# Substitutions in a minibinder against a Flavobacterium nucleotidyltransferase

Target nucleotidyltransferase: MLDNYIKQKVDLVSYSQVELSNIANTLSYLKNIVNYQPDFREPFLGGSYKRATMVKGVSDVDVYFRYVGSGNPQSALAVLKNCLLQSYPNTPIKQDKPSILVDFQKIPINITPYKEDNFGNLSIPDKNLLYWQSMSFGELEQNIIALRRQNSKFIDLIKILKLWNFNHRKGIKNFEIEKRVCSLYLGRQLYQNNLSEMMIHFFNNNGYQSDAVKMQLLRNNIHSNSNYNWINFIENRKTYF

Starting binder: SPPAASAREAAAAFGPNDPEAKRELEELEEELEELLDELIKSGSSSTTVEVVRALLELVRELLRAYDR

Backbone model:
């Protein structure tokens, strides 16, 4: 049944508890390295890692270090990059504005400096690394907590949509997928009871009508050969119907 | 029927100015035409053929909405 195949794929691309432990250990090493830097303070975790909505091969682990120095964003990133290169000279490190991306044995960690003013207002570097621009944390986190309590299948929906977005190269920001699912479902009594119906609802409400039709073919088990199946759809393999 | 309900839902959500969405629907129209031909040729059930005809008509309605 299609919905069981969708759920199996969600489980396959979700991190296990062992894998989450390994991520936590890696973050502990990063904390120790950065804590030797006088311009940085203890990190906080964010993004899909904090929200427990990560997809293997798609999501980064987001870490934010508080910058307490007087430099501009480029200076803050240079300090982070230099301390990471000293500690991990053989680890791939890449600047991915406004952040540094570090790949620890296929755990991609995205490290972002941030500032906090005396009123608790947060800022991160702009895309050109010229100034600190305002940002907000927490609204999406609270909305995802509420969404999960409403129905944990919506978290599965978020994960499968992130995978679809990645494999089909739709170019949607992953946090935007989470926001759109919240917009469709948070606080509403409307229940599609299965993941395939939820995916179709998302597709129809976000302008992906061709994907909605393809999902309807899958729901009806309509194909002229065995190559039109769930796996080939979700992995965006060229198929004949 | 499910295909008619899908057309109304899609029409309500339709974004009028996305040329990539139109191109994807045009490609899907061609793929559905080929699928329909293969299902008829292989002697598939009339229920299966009718569902594909309804989905093809849905895609054609969506494409007509782009031209308005």
């Amino acid at each position: 049944m299609l919905d069981n195949y969708i759920k199996q794929k969600v489980d396959l691309v979700s991190y296990s508890q062992v894998e989450l432990s390994n991520i936590a250990n890696t973050l502990s090493y990063l904390k120790n390295i950065v804590n030797y830097q006088p311009d940085f303070r203890e990190p906080f975790l964010g993004g899909s890692y904090k929200r427990a909505t990560m997809v293997k091969g798609v999501s980064d682990v987001d870490v934010y270090f508080r910058y307490v120095g007087s430099g501009n964003p480029q200076s803050a990133l240079a300090v982070l990059k230099n301390c990471l290169l000293q500690s991990y000279p053989n680890t791939p490190i890449k600047q991915d504005k406004p952040s540094i991306l570090v790949d620890f044995q296929k755990i991609p960690i995205n490290i972002t400096p941030y500032k906090e003013d005396n009123f608790g207002n947060l800022s991160i570097p702009d895309k050109n690394l010229l100034y600190w621009q305002s940002m907000s944390f927490g609204e999406l986190e609270q909305n995802i907590i509420a969404l999960r309590r409403q129905n944990s299948k919506f978290i599965d929906l978020i994960k499968i949509l992130k995978l679809w977005n990645f494999n089909h190269r739709k170019g949607i920001k992953n946090f935007e997928i989470e926001k759109r699912v919240c917009s469709l479902y948070l606080g509403r009594q409307l229940y599609q009871n299965n993941l395939s119906e939820m995916m179709i609802h998302f597709f129809n409400n976000n302008g992906y009508q061709s994907d909605a039709v393809k999902m309807q073919l899958l729901r009806n088990n309509i194909h002229s050969n065995s190559n039109y199946n769930w796996i080939n759809f979700i992995e965006n393999r060229k198929t004949y119907f | 029927s499910p295909p008619a309900a899908s057309a109304r839902e899609a029409a309500a959500a339709f974004g009028p100015n996305d040329p990539e969405a139109k191109r994807e629907l045009e490609e899907l129209e061609e793929e559905l035409e080929e699928l329909l031909d293969e299902l008829i040729k292989s002697g598939s059930s009339s229920t299966t053929v009718e569902v594909v005809r309804a989905l093809l008509e849905l895609v054609r309605e969506l494409l007509r909405a782009y031209d308005r």

The binder has 68 residues, so all higher residue numbers below belong to the target. Its second and third helices cover a largely nonpolar patch formed by target Val213, Leu217, Ile222 and Phe241, flanked by polar residues such as Asn205, Gln209 and Ser210.

All structures and binding outcomes are computational estimates, and none has been measured. Each variant is made from and compared with the reference, the best design so far.

## p.Leu55Gln/p.Leu58Phe

Binder Leu55 rests against target Val213, Gln216 and Leu217, while Leu58 grazes Val213. The pair produces a large predicted loss and is discarded. No reliable binding mode emerges. Burying a polar amide may be costly, although Phe58 could also contribute.

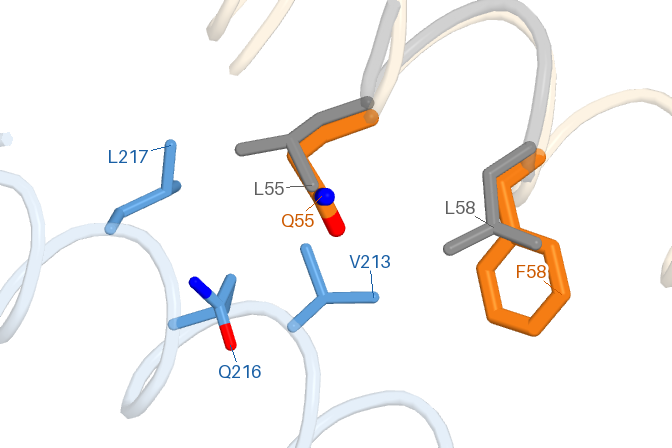
Close-up of p.Leu55Gln/p.Leu58Phe near Val213, Gln216 and Leu217, with old side chains gray, new ones orange and target residues blue. Here and below, any dashes link polar atoms that lie close in one sampled model; the discussion ignores those that don't recur across predictions.

## p.Pro3Phe

Binder Pro3, in the N-terminal loop, has no persistent target contact. The substitution is predicted to stabilize the complex and becomes the reference. Phe3 lies against Gln216, while binder Ser6 and Glu9 gain hydrogen bonds to Asn204 and His201, respectively. The ring probably helps anchor the first helix.

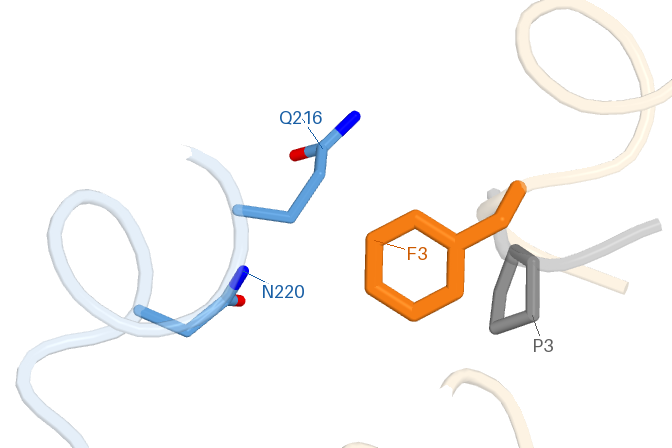
p.Pro3Phe with target Gln216 and Asn220.

## p.Leu55Phe

Leu55, in the third helix, contacts target Val213, Gln216 and Leu217. This variant underperforms in silico and is dropped. Phe55 trades Val213 for Asn220, and Ser6 loses its bond to Asn204. The bulkier ring may disturb the seating of the first helix.

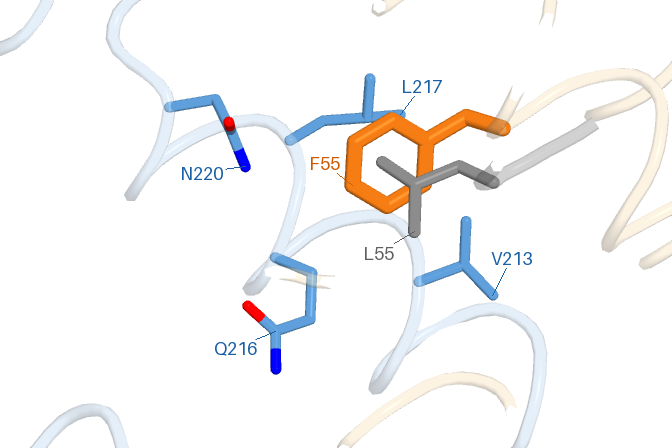
p.Leu55Phe with target Val213, Gln216, Leu217 and Asn220.

## p.Glu9Ala/p.Val52Phe

Binder Glu9 hydrogen-bonds to target His201 and Asn205, and Val52 touches Ile222. The modelled interface deteriorates sharply, so the reference stands. Both new side chains make only marginal contact, the binder shifts, and its Glu24 loses a salt bridge to Lys170. Missing hydrogen bonds, excess bulk or both could be responsible.

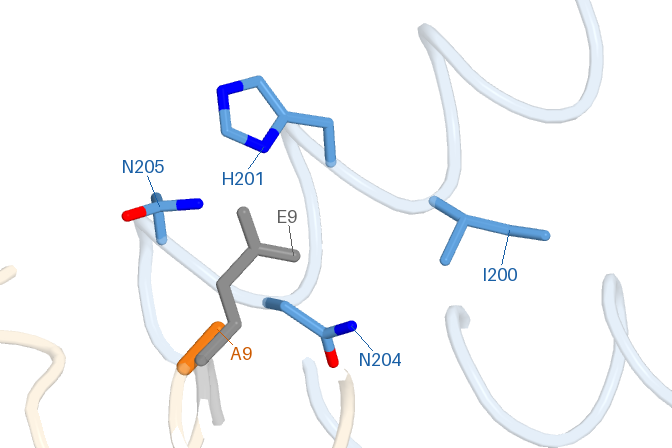
p.Glu9Ala with target Ile200, His201, Asn204 and Asn205.

## p.Phe14Trp/p.Leu35Thr

Phe14, in a binder loop, meets target Gln209, while Leu35 in the second helix contacts His223 and Phe241. The combination is computed to be unfavorable and is not kept. Trp14 only brushes Gln209, and Thr35 only brushes Ile222. Looser packing at either position could explain the result.

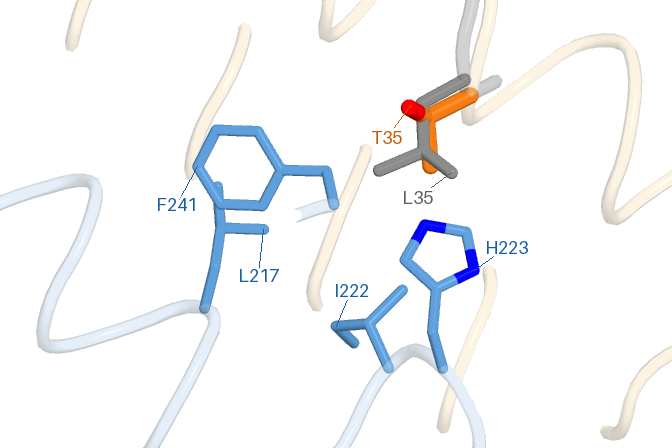
p.Leu35Thr with target Leu217, Ile222, His223 and Phe241.

## p.Glu9Asn/p.Glu31Lys

Glu9 bonds to target His201 and Asn205, and binder Glu31 lies against Phe241. A large predicted loss rules this pair out. The binder cannot be placed with confidence, so the effects of shortening residue 9 and reversing the charge at 31 remain unresolved.

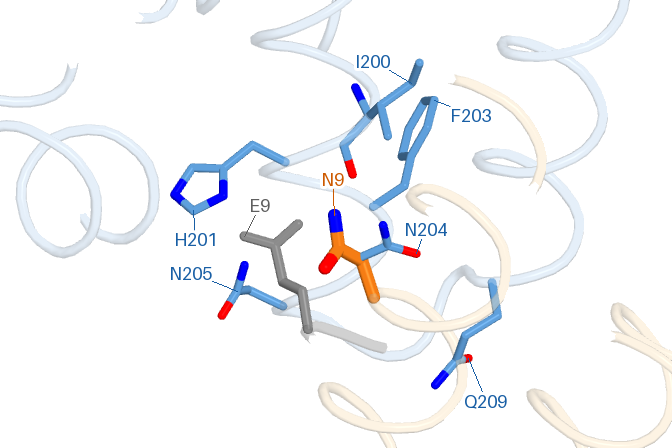
p.Glu9Asn, overlaid on the reference pose, near target His201, Asn204 and Asn205.

## p.Glu38Leu/p.Leu55Phe

Binder Glu38 makes no lasting contact, whereas Leu55 sits on target Val213, Gln216 and Leu217. Together the substitutions are predicted to destabilize the complex greatly, and neither is retained. Phe55 again leaves Val213, and the first helix loses its bonds to Asn204 and His201. The loss exceeds that of p.Leu55Phe alone, suggesting an added cost from Leu38, which finds no steady partner.

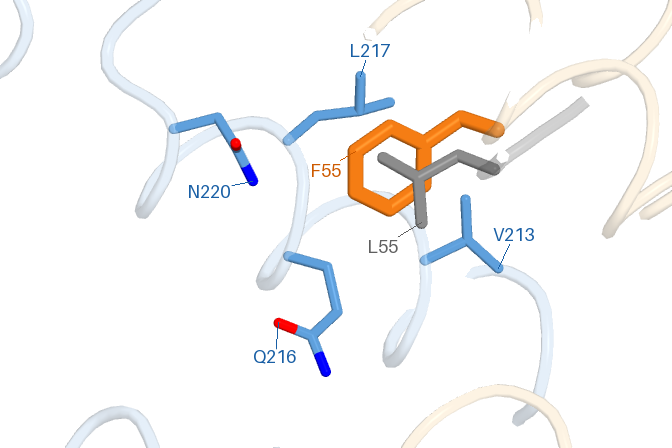
p.Leu55Phe with target Val213, Gln216, Leu217 and Asn220.

## p.Phe14Tyr

Phe14 leans on target Gln209. The computed outcome is essentially unchanged, and the reference stays. Tyr14 keeps that contact and adds Gly207, but its hydroxyl apparently offers little.

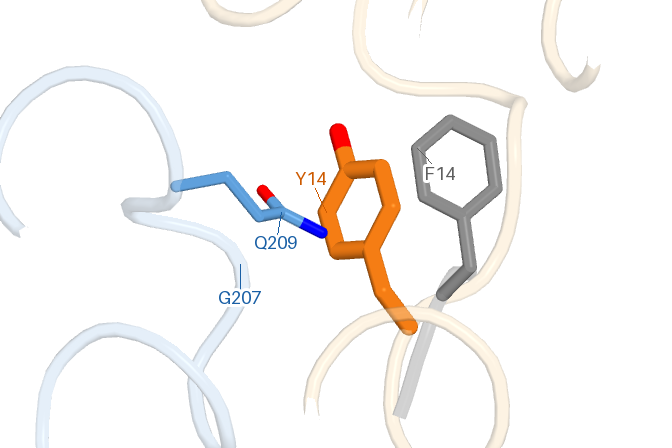
p.Phe14Tyr with target Gly207 and Gln209.

## p.Leu25Val/p.Leu32Phe

In the second helix, Leu25 touches target Gln209 and Ser210, and Leu32 touches Leu217. The variant underperforms badly in silico and is set aside. Val25 no longer reaches Gln209. Phe32 extends to Val213, while binder Leu55 loses Val213 and Val52 loses Ile222. The ring may crowd the third helix, although the shorter Val25 could share responsibility.

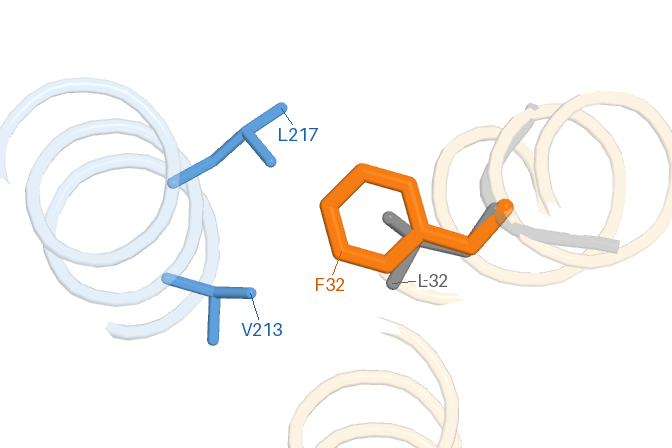
p.Leu32Phe with target Val213 and Leu217.

## p.Glu9Asp/p.Ala10Asn

Glu9 hydrogen-bonds to target His201 and Asn205, and neighboring Ala10 contacts Asn204. Predicted binding is about the same, so neither substitution is adopted. Asp9 loses steady contact, but Asn10 bonds to the Asn204 backbone and Phe14 gains packing. These additions may offset the losses.

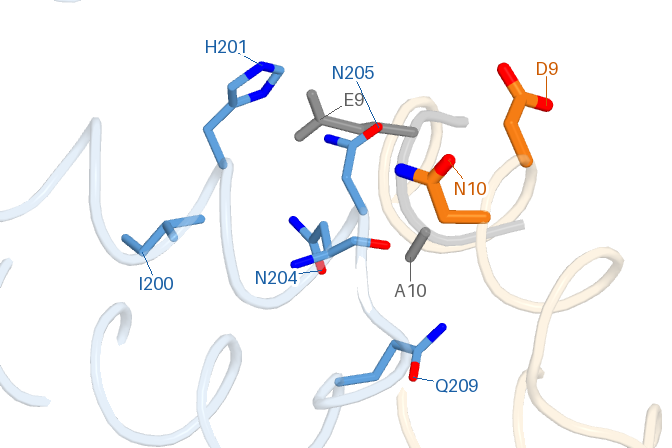
p.Glu9Asp/p.Ala10Asn near target His201, Asn204 and Asn205.

## p.Leu25Met/p.Glu38Arg

Leu25 lies against target Gln209 and Ser210, while Glu38 has no stable partner. The modelled interface improves, and both substitutions enter the reference. Met25 preserves the leucine's contacts, and Arg38 hydrogen-bonds to the Phe241 backbone. A long, positive donor plausibly suits this C-terminal target residue, but neither substitution is tested alone.

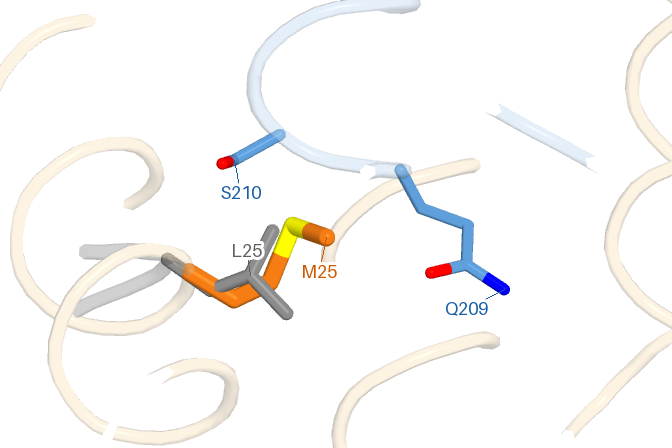
p.Leu25Met with target Gln209 and Ser210.

## p.Leu35Asn/p.Val59Glu

Binder Leu35 contacts target Phe241, and Val59 contacts Val213. This pair is computed to be strongly unfavorable and goes no further. No dependable pose is found. Both substitutions put polar groups against nonpolar surface, where shedding water is probably poorly compensated.

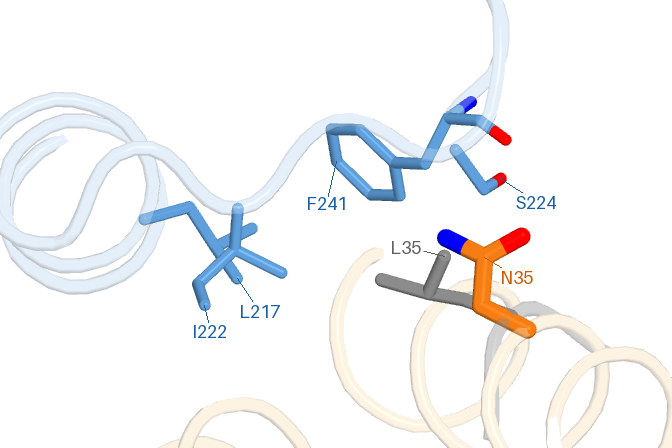
p.Leu35Asn, overlaid on the reference pose, with target Leu217, Ile222, Ser224 and Phe241.

## p.Phe14Tyr

In the current reference, Phe14 only skims target Gln209. The substitution is again neutral in silico and is not carried forward. Tyr14 makes no consistent contact, suggesting that this position is peripheral.

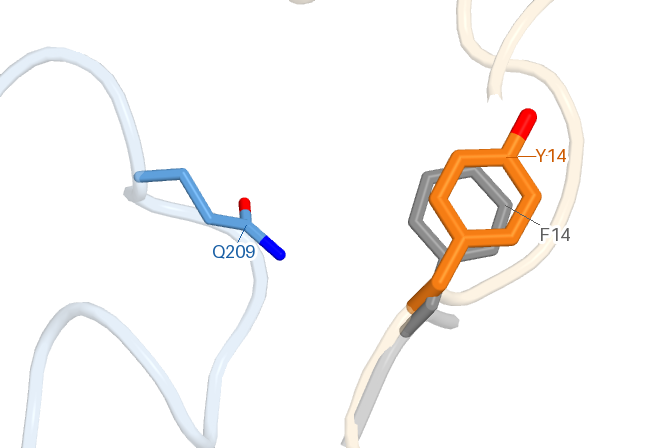
p.Phe14Tyr with target Gln209.

## p.Leu28His/p.Thr48Asn

Binder Leu28 nestles among target Ser210, Val213, Lys214 and Phe241, and Thr48 touches Ile222. The predicted loss is large, leaving the reference in place. The complex has no trustworthy pose. Histidine may be too polar or rigid for this enclosed position, and asparagine lacks threonine's methyl group.

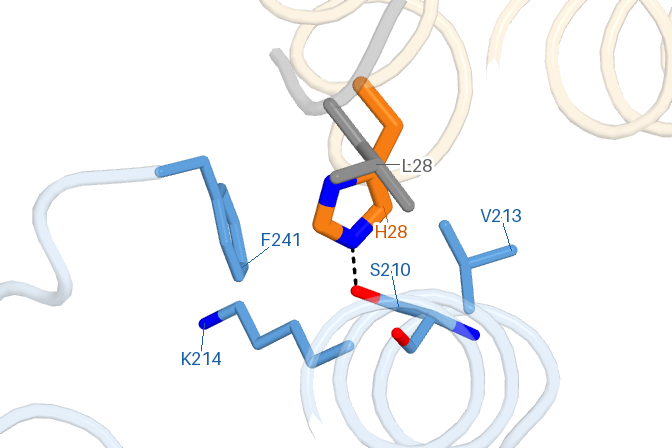
p.Leu28His with target Ser210, Val213, Lys214 and Phe241.

## p.Leu39Ala/p.Leu58Gln

Binder Leu39 and Leu58 make only glancing contact with target Ser224 and Val213, respectively. The modelled interface deteriorates severely, and the pair is discarded. Ala39 has no steady contact and Gln58 still grazes Val213, yet the binder shifts, moving Phe3 from Gln216 to Met135 and Phe175. Direct contacts explain little here, but the leucines may support the binder's own fold.

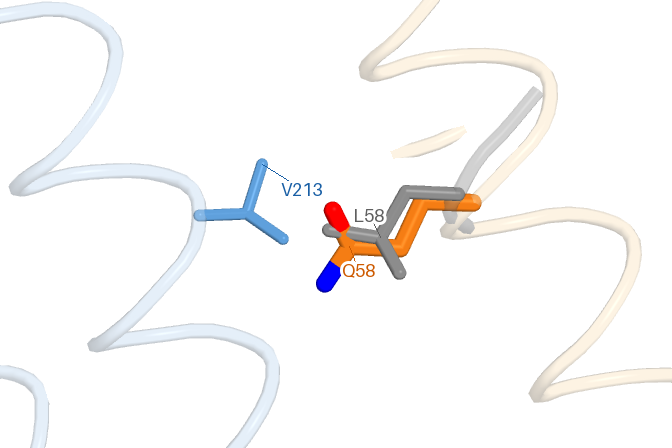
p.Leu58Gln with target Val213.

## p.Leu28Val/p.Leu62Val

Leu28 contacts target Ser210, Val213, Lys214 and Phe241, while Leu62 in the third helix meets Gln209. The result is a predicted gain, making this variant the reference. Val28 keeps only Ser210 and Val213, and Val62 keeps Gln209. Binder Met25 now reaches Val213, and Leu35 reaches His223. Smaller nonpolar side chains may let the helices settle closer, though the individual contributions are unknown.

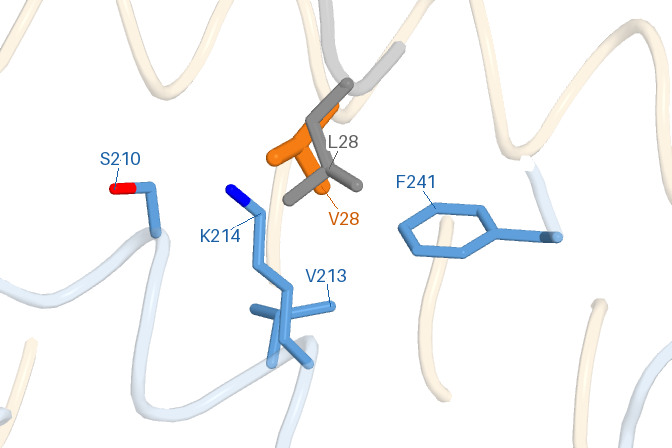
p.Leu28Val with target Ser210, Val213, Lys214 and Phe241.

## p.Ser6Thr/p.Glu31Met

Binder Ser6 hydrogen-bonds to target Asn204, and Glu31 rests on Phe241. The pair is predicted to destabilize the complex and is not retained. Met31 adds contact with Tyr228, but Thr6 loses the Asn204 bond, and Arg38 loses one to Ser224. The extra packing apparently fails to repay these losses.

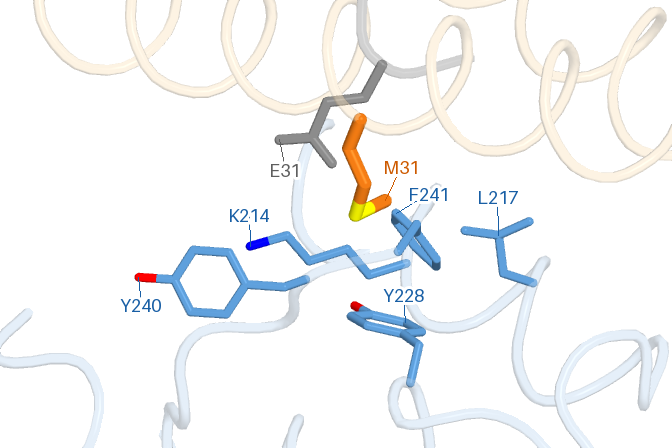
p.Glu31Met near target Tyr228, Tyr240 and Phe241.

## Best design and target preferences

The best design carries p.Pro3Phe/p.Leu25Met/p.Leu28Val/p.Glu38Arg/p.Leu62Val. It far outperforms the starting binder in silico, and its interface is predicted with confidence.

Final sequence: SPFAASAREAAAAFGPNDPEAKREMEEVEEELEELLDRLIKSGSSSTTVEVVRALLELVREVLRAYDR

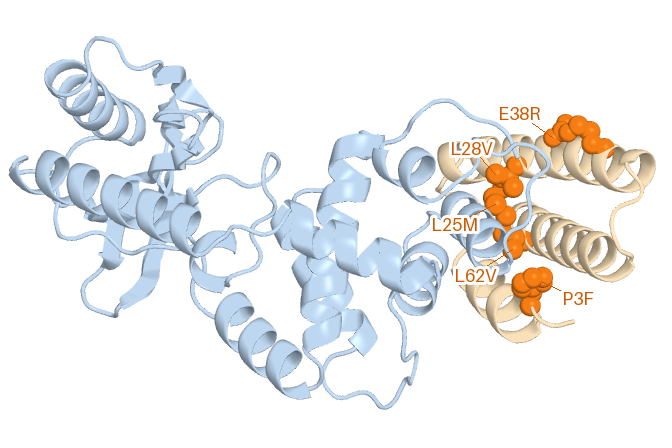
The final complex, with the target pale blue, the binder pale orange and side chains that differ from the start as orange spheres.

The predictions favor a mostly aliphatic center. Binder Met25, Val28 and Val59 cover target Val213, Leu32 and Leu55 cover Leu217, and Leu35 meets Phe241. Small side chains complete this surface, with Thr48, Val51 and Val52 against Ile222 and Val62 against Gln209.

At the edges, the models favor an aromatic ring at binder position 3 against Gln216 and well-placed polar groups. Ser6 bonds to Asn204, Glu9 to His201 and Asn205, and Arg38 to Ser224 and the Phe241 backbone, while Glu24 pairs with Lys170. Tyrosine at 14 and the Asp9/Asn10 combination appear tolerated.

The predictions argue against phenylalanine at 55. Paired substitutions also caution, less conclusively, against aromatic bulk at 32 or 52, polar residues at 28, 35, 55 or 59, and removing Leu39 and Leu58 merely because they scarcely contact the target.